# Substitutions in an antibody Fv against a DUF4387 protein

The target was a DUF4387 domain-containing protein from Alphaproteobacteria: MGRLGDAVRAVRSKNAGPFMVTVDIFCDTDAAFQWVNAAVSTAAVARLYRVDPERVGRYELPEIRAVKFSFPRPVPQGSRGDRDMHGAQWAVLLAEAEFEEPGQ

The starting binder was an antibody Fv: VH: QVQLQQSGAELAKPGASVNLSCKASGYTFTDDLIHWVKQRPGQGLEWIGYIFPLIGRTSYNQQFKDKATLTADKSSSTAYMQLSRLTYEDSSVYYCARDYSDTDTYGIGLDVWGTGTTVTVSS VL: DVLMTQIPLSLPVSLGDQASISCRSSQNLLTSYGYTKLEWYLQKPGQSPKLLIYKVSNRASGVPDRFSGSGSGTDFTLKISRVEAEDLGVYYCFQRYQLPLTFGSGTKLEIK

Structure prediction before any mutation:
Amino acid sequence: MGRLGDAVRAVRSKNAGPFMVTVDIFCDTDAAFQWVNAAVSTAAVARLYRVDPERVGRYELPEIRAVKFSFPRPVPQGSRGDRDMHGAQWAVLLAEAEFEEPGQ
Amino acid sequence: QVQLQQSGAELAKPGASVNLSCKASGYTFTDDLIHWVKQRPGQGLEWIGYIFPLIGRTSYNQQFKDKATLTADKSSSTAYMQLSRLTYEDSSVYYCARDYSDTDTYGIGLDVWGTGTTVTVSS
Amino acid sequence: DVLMTQIPLSLPVSLGDQASISCRSSQNLLTSYGYTKLEWYLQKPGQSPKLLIYKVSNRASGVPDRFSGSGSGTDFTLKISRVEAEDLGVYYCFQRYQLPLTFGSGTKLEIK
């Protein structure tokens, strides 16, 4: 298990309109990209953000060694979900999440 | 307008340390990497490393691993490079540059560069 | 490390000439996923480098169409169809295929 942010070049998030979020993972190497594709599943992302996995879009962008996820903003749970997820803070959650360590 | 403002020239003695700054404006500092690049007088460009300011993750060229330390202060939108145990070979211009990547445009590159900081190591 | 070799090191031209600068990598930069992060930068005298071309052949914003990039694998070329005075300086290729990231040795474009 290793922290995603330690294995990849960057993680970036942005709002895609008022009801959707995108989170992008950018890799420096083919090995990191292959590992992200294997370790960072749609199901794991859905669990992390507490959204329905059937509503999570996954797009692999090998031309730039990136993986993009899109999903609806989590339903507000009072103030917690909305206040914990501002702009770049979606990226922090993914960057700090642990996955199986990449193959060397 | 995206800008990287670098700190002023440094004059230092051998064995000392200097701290160079690169203040970002015009974009969200935590979205993009900051790279550092060395250019010796009359010579080409050498990649030192980068920092991802969101979480402080760094990647270094092995040649600079024991020379350079990269940090970032999110509250001031400023990246820093400390050069330690200076020698005459460290006399150079040092640039910071933003690494802009975007999935919609399939990546751009080092699209904004600072003006450079000259470091002179002299007895 | 990926070594980036530029040829020529110095390219004297007359204004209006076509110029061609070569960059060769020591490793194939085309991945199994069909991408190449190969960039070209121009550094004019006394200035910071400026991005000209990204992803082999895409011009950065504000770069005139007389600049074109091409190539694949290990061999890359930057062409200037009609050299103008503002094009003088040192051109660097740059690979972001693998760490450490590396610049080419540089090609100085100068007046004959």

The site lay across target strands bearing R9 to K14, D24, F26, L61, R65 and K68. Target loops added V8, D28 and P62 to I64, while helices supplied G5, D6, D30, F33, Q34, N37 and a nonpolar group of A88, A91, V92 and A95.

All structures and outcomes here were predicted by a model, not measured in an experiment. Numbering runs sequentially along each chain and follows no antibody scheme. Each variant was built on the best design so far, the incumbent, and compared with it.

## CDR-H1 and CDR-H2 around target R9

Predicted affinity for the target increased over that of the starting design following heavy-chain L33I. The CDR-H1 leucine had rested against target R9, and isoleucine kept that contact while also reaching target A10. The two side chains are equal in size but branch differently, so the gain plausibly came from a closer fit to the strand. This variant became the incumbent.

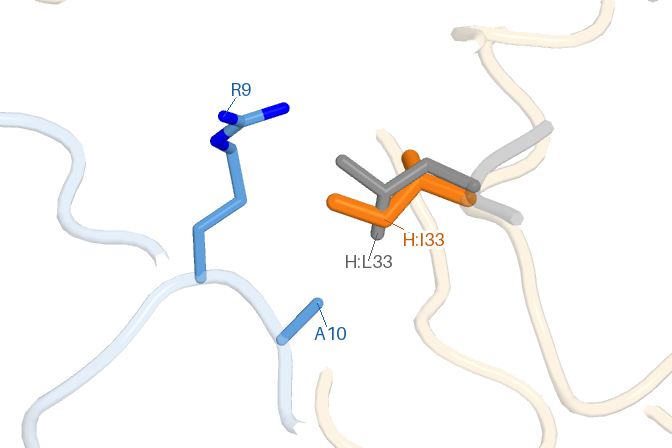
Heavy-chain L33I beside target R9 and A10, with the old side chain gray, the new one orange and target residues blue. Each close-up shows one of several predicted models, with close polar atoms joined by dashes; the text goes by what most predictions agree on, which may be fewer bonds.

Against the target, the heavy-chain Y50H form was predicted to perform worse than the incumbent. The CDR-H2 tyrosine had lain against target R9 and D28 and hydrogen-bonded to D28, whereas histidine only grazed D28. The shorter side chain apparently lacked the necessary reach, and tyrosine was kept.

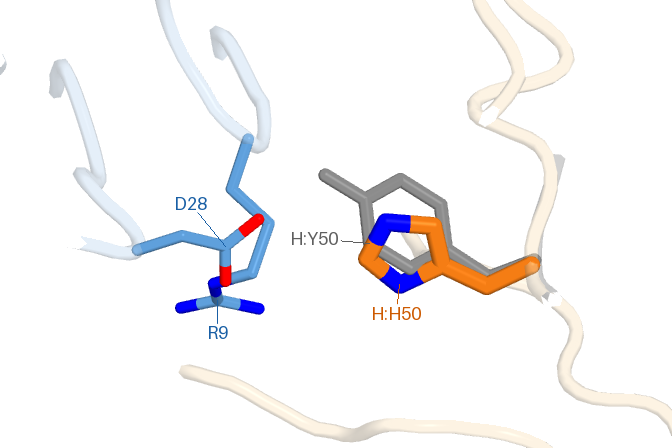
Heavy-chain Y50H with target R9 and D28.

Relative to the incumbent, heavy-chain D104E was expected to bind about the same. The CDR-H3 aspartate had formed a salt bridge with target K14, which glutamate hardly contacted. Elsewhere, light-chain S32 gained a hydrogen bond to target D30. Either the bridge was worth little or the new bond may have offset its loss. The incumbent stayed.

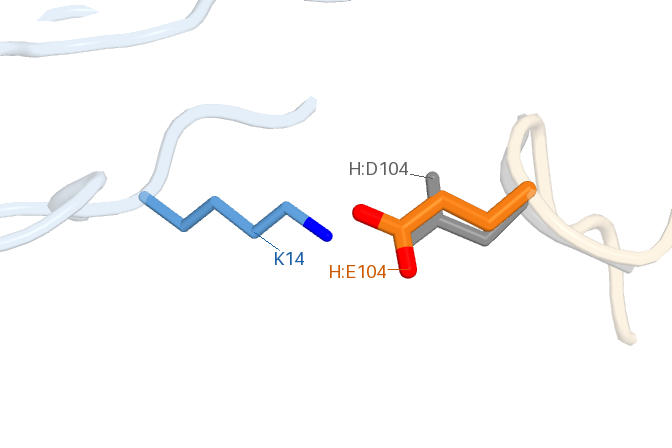
Heavy-chain D104E with target K14.

## CDR-H2 and CDR-H3 across the strands and adjoining loops

Heavy-chain R57K together with heavy-chain D104E strengthened predicted binding. In CDR-H2, arginine had hydrogen-bonded to the backbone of target G5, D6 and V8, and lysine kept only the bond to V8. Heavy-chain E104 brushed target K14 and K68, and light-chain Y35 lost contact with target I64.

These contacts did not explain the gain. Since D104E alone had been neutral, the benefit seemed to require R57K, either by itself or in combination. Both substitutions entered the incumbent.

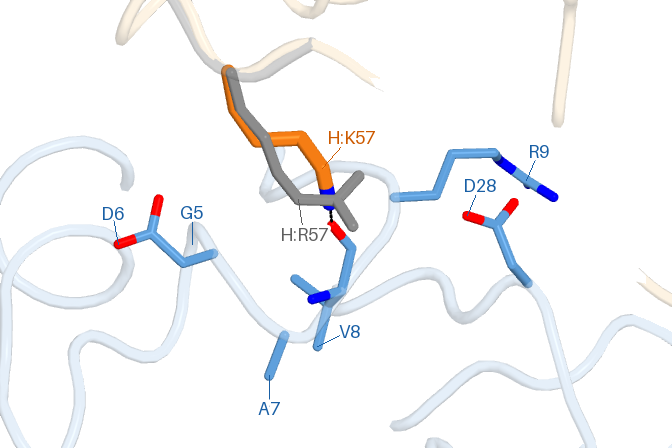
Heavy-chain R57K with target G5 to R9 and D28.

Computed affinity fell far below the incumbent's following heavy-chain Y50E. The variant could not be placed reliably on the target, so its contacts were unknown. Glutamate removed the ring that had met target R9 and would have brought a negative charge toward target D28, either of which could have hurt. The variant was discarded.

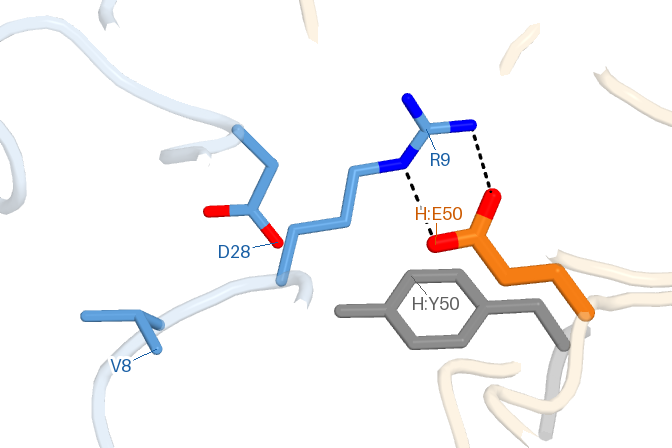
Heavy-chain Y50E with target V8, R9 and D28.

The heavy-chain Y50N form performed far worse than the incumbent in the prediction, again with no trustworthy binding arrangement. Asparagine is neutral, so charge repulsion could not explain every loss here. Histidine, glutamate and asparagine together suggested a need for tyrosine's long aromatic frame, which could cover target R9 while presenting a hydroxyl to target D28. Tyrosine remained.

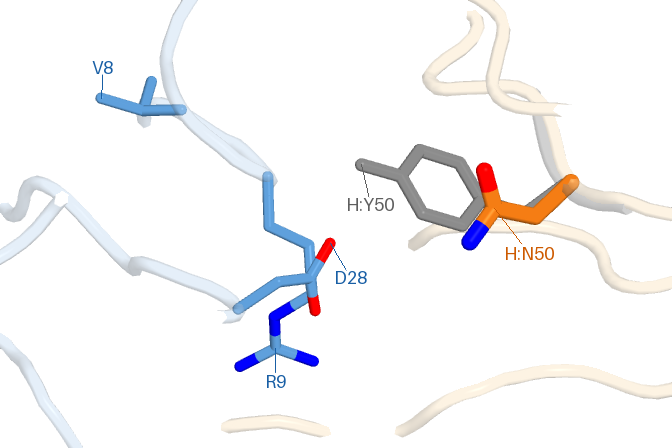
Heavy-chain Y50N with target V8, R9 and D28.

## CDR-H3 around target F26 and L61

Relative to the incumbent, heavy-chain T103S was expected to bind worse. Serine preserved threonine's hydrogen bonds to target D24 and K68 but lost its close fit against target D24, F26, L61 and K68. Because the two residues differ only by a methyl group, that small piece of nonpolar surface probably mattered. Threonine was retained.

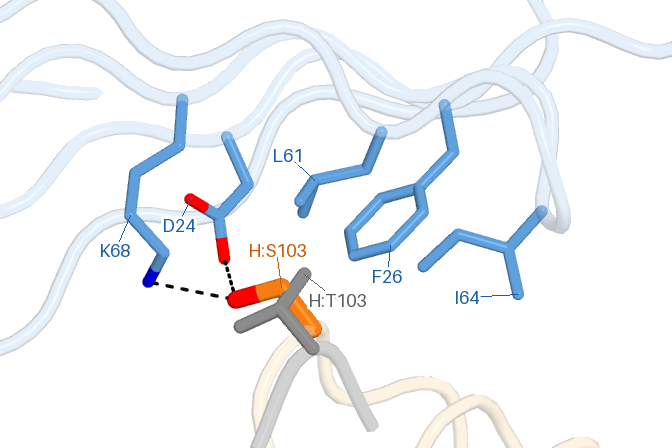
Heavy-chain T103S with target D24, F26, L61, I64 and K68.

Heavy-chain T103E greatly weakened modelled binding. Glutamate touched target L61 and formed a salt bridge with target K68, and heavy-chain D102 gained one with target R12. However, the new carboxylate sat near the negative charge of target D24, and contact with target F26 disappeared. Repulsion and poorer fit seemingly outweighed the added bridges, and the variant was dropped.

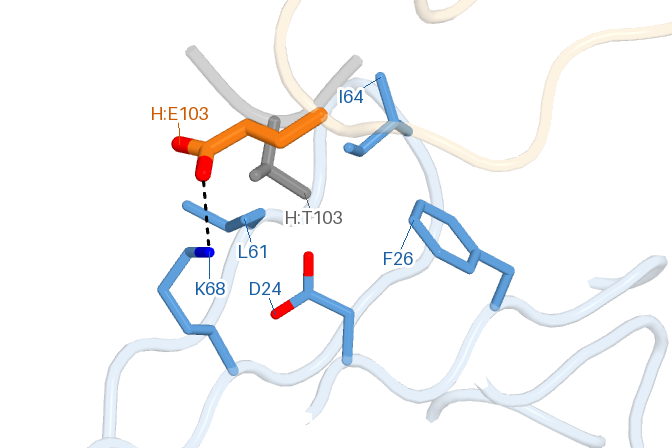
Heavy-chain T103E with target D24, F26, L61, I64 and K68.

Predicted affinity rose above the incumbent's following heavy-chain Y106L. Tyrosine had contacted target L61 and E63, and leucine met both of these as well as target I64. A compact, branched side chain may have nested among the aliphatic residues better than a flat ring did. Y106L was carried forward.

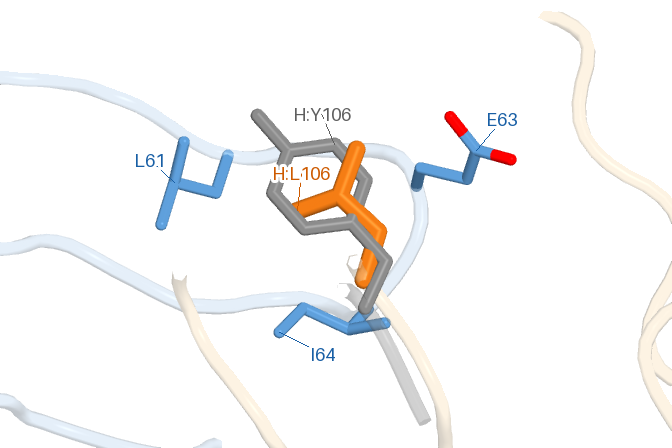
Heavy-chain Y106L with target L61, E63 and I64.

## The light-chain face and the heavy-chain loops

The form combining heavy-chain Y100R and light-chain Y33Q was predicted to perform far worse than the incumbent. The CDR-H3 substitution traded a glancing contact with target R12 for one with target R9. In CDR-L1, glutamine kept tyrosine's contact with target P62 but lost target F33 and Q34.

Other contacts shifted too. Heavy-chain D31 and D99 gained salt bridges to target R12 and R9, respectively, while heavy-chain S101 lost its hydrogen bond to target R9 and heavy-chain L106 parted from target L61 and E63. Lost aromatic surface and added positive charge near the target arginines were both possible causes, and could not be separated. Neither substitution was kept.

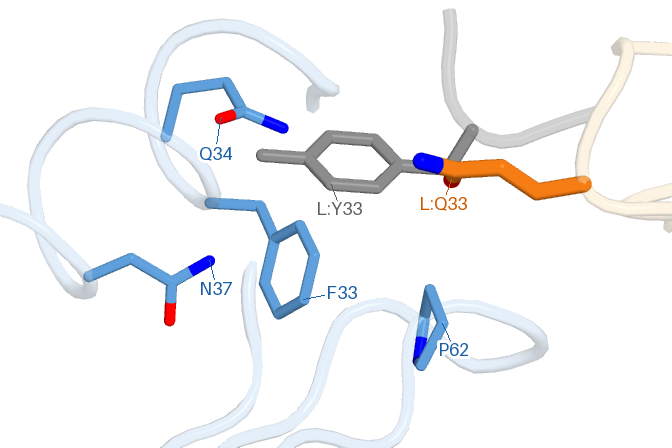
Light-chain Y33Q with target F33, Q34, N37 and P62.

Relative to the incumbent, heavy-chain T30V with light-chain L99T was expected to bind far worse. The CDR-H1 threonine had skimmed target V11 and A88, and the CDR-L3 leucine had leaned on target D28. Neither replacement held a steady contact, and heavy-chain I108 lost target I64. New polar contacts from heavy-chain D31 and D99 apparently did not compensate. The loss could not be assigned to either substitution, and both were set aside.

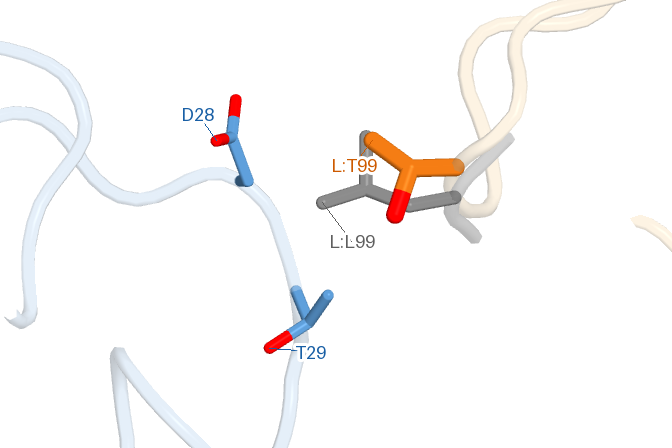
Light-chain L99T with target D28 and T29.

Light-chain Y33W with light-chain Y35F left predicted binding essentially unchanged. Tryptophan retained target F33, Q34 and P62 and added target D30, while phenylalanine retained target P62 and E63. This suggested that aromatic surface mattered more than the tyrosine hydroxyls in CDR-L1, although opposing effects could have cancelled. The incumbent kept its tyrosines.

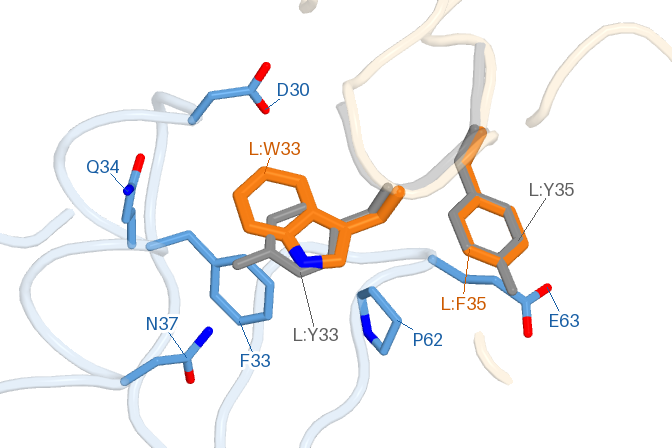
Light-chain Y33W and Y35F with target D30, F33, Q34, N37, P62 and E63.

Computed affinity stayed near the incumbent's following light-chain K37F. The CDR-L1 lysine had hydrogen-bonded to the backbone of target E63 but lay against the positively charged target R65. Phenylalanine gave up both the bond and the charge, settling against target E63, I64 and R65, while light-chain K55 lost its packing against target E63. Gains and losses appeared to balance, and lysine stayed.

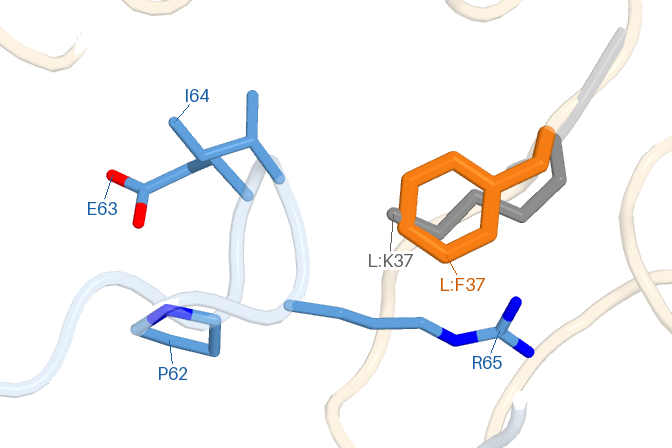
Light-chain K37F with target P62, E63, I64 and R65.

Against the target, the form with light-chain Y33H and light-chain R96K was modelled as far worse than the incumbent. The tyrosine had covered target F33, Q34 and P62. The CDR-L3 arginine had made a backbone hydrogen bond to target R65, though its charge lay near target R9. No dependable complex emerged for the variant, so the cause remained unresolved. Neither substitution was adopted.

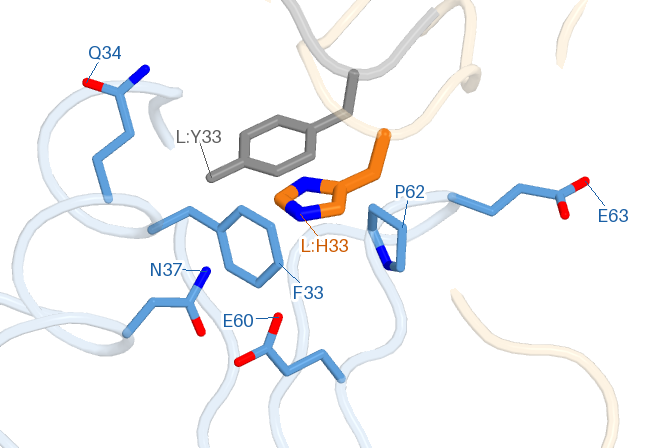
Light-chain Y33H, laid onto the earlier design's pose, with target F33, Q34, N37, E60, P62 and E63.

Relative to the incumbent, heavy-chain I108P was expected to bind worse. The CDR-H3 isoleucine had rested on target I64, whereas proline made no lasting contact, and heavy-chain K57 also lost touch with target D6. Reduced hydrophobic contact was a likely cause, perhaps compounded by proline's constraint on the loop backbone. Isoleucine was kept.

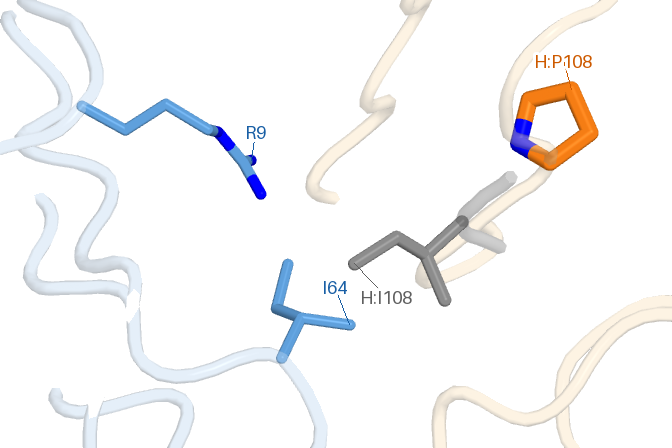
Heavy-chain I108P with target R9 and I64.

Heavy-chain D31N with heavy-chain Y50R greatly weakened predicted binding. In the incumbent, the CDR-H1 aspartate lay against target R12, and the tyrosine linked target R9 and D28. The variant had no reliable placement. Its outcome agreed with the other losses at heavy-chain position 50, but D31N could also have contributed. The pair was rejected.

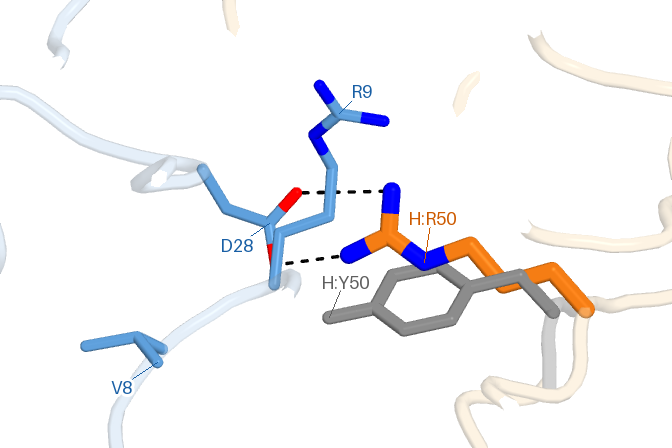
Heavy-chain Y50R with target V8, R9 and D28.

## The interface as a whole

The best design carried heavy-chain L33I, R57K, D104E and Y106L with an unchanged light chain, and was predicted to bind far better than the start, with a confidently modelled interface: VH: QVQLQQSGAELAKPGASVNLSCKASGYTFTDDIIHWVKQRPGQGLEWIGYIFPLIGKTSYNQQFKDKATLTADKSSSTAYMQLSRLTYEDSSVYYCARDYSDTETLGIGLDVWGTGTTVTVSS VL: DVLMTQIPLSLPVSLGDQASISCRSSQNLLTSYGYTKLEWYLQKPGQSPKLLIYKVSNRASGVPDRFSGSGSGTDFTLKISRVEAEDLGVYYCFQRYQLPLTFGSGTKLEIK

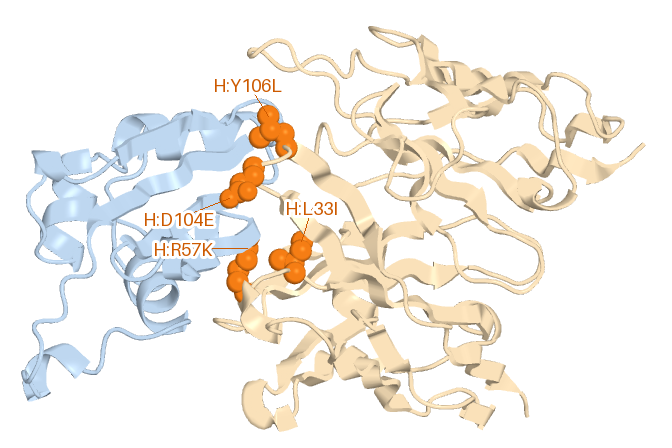
The final complex, with the target pale blue, the binder pale orange and side chains that differ from the start as orange spheres.

Around target R9, the predictions favored isoleucine at heavy-chain position 33 and tyrosine at heavy-chain position 50. They also favored heavy-chain K57, tested only alongside E104, against the backbone of target V8. Heavy-chain F52, L54 and I55 supplied nonpolar contacts, and heavy-chain D32 and S101 engaged the target arginines, though none of these was varied.

In CDR-H3, the predictions favored close aliphatic packing: heavy-chain T103 with both its hydroxyl and its methyl, L106 against target L61 and I64, and heavy-chain I108 against target I64. They tolerated other large aromatic residues at light-chain positions 33 and 35, and phenylalanine at light-chain position 37. Keeping heavy-chain T30 and Y100 and light-chain R96 and L99 was the cautious choice, on evidence from paired substitutions only.

The predictions argued against replacing heavy-chain Y50, placing a carboxylate beside target D24, or putting proline at heavy-chain position 108. Although the site was rich in charges, they favored well-fitted side chains more consistently than additional salt bridges.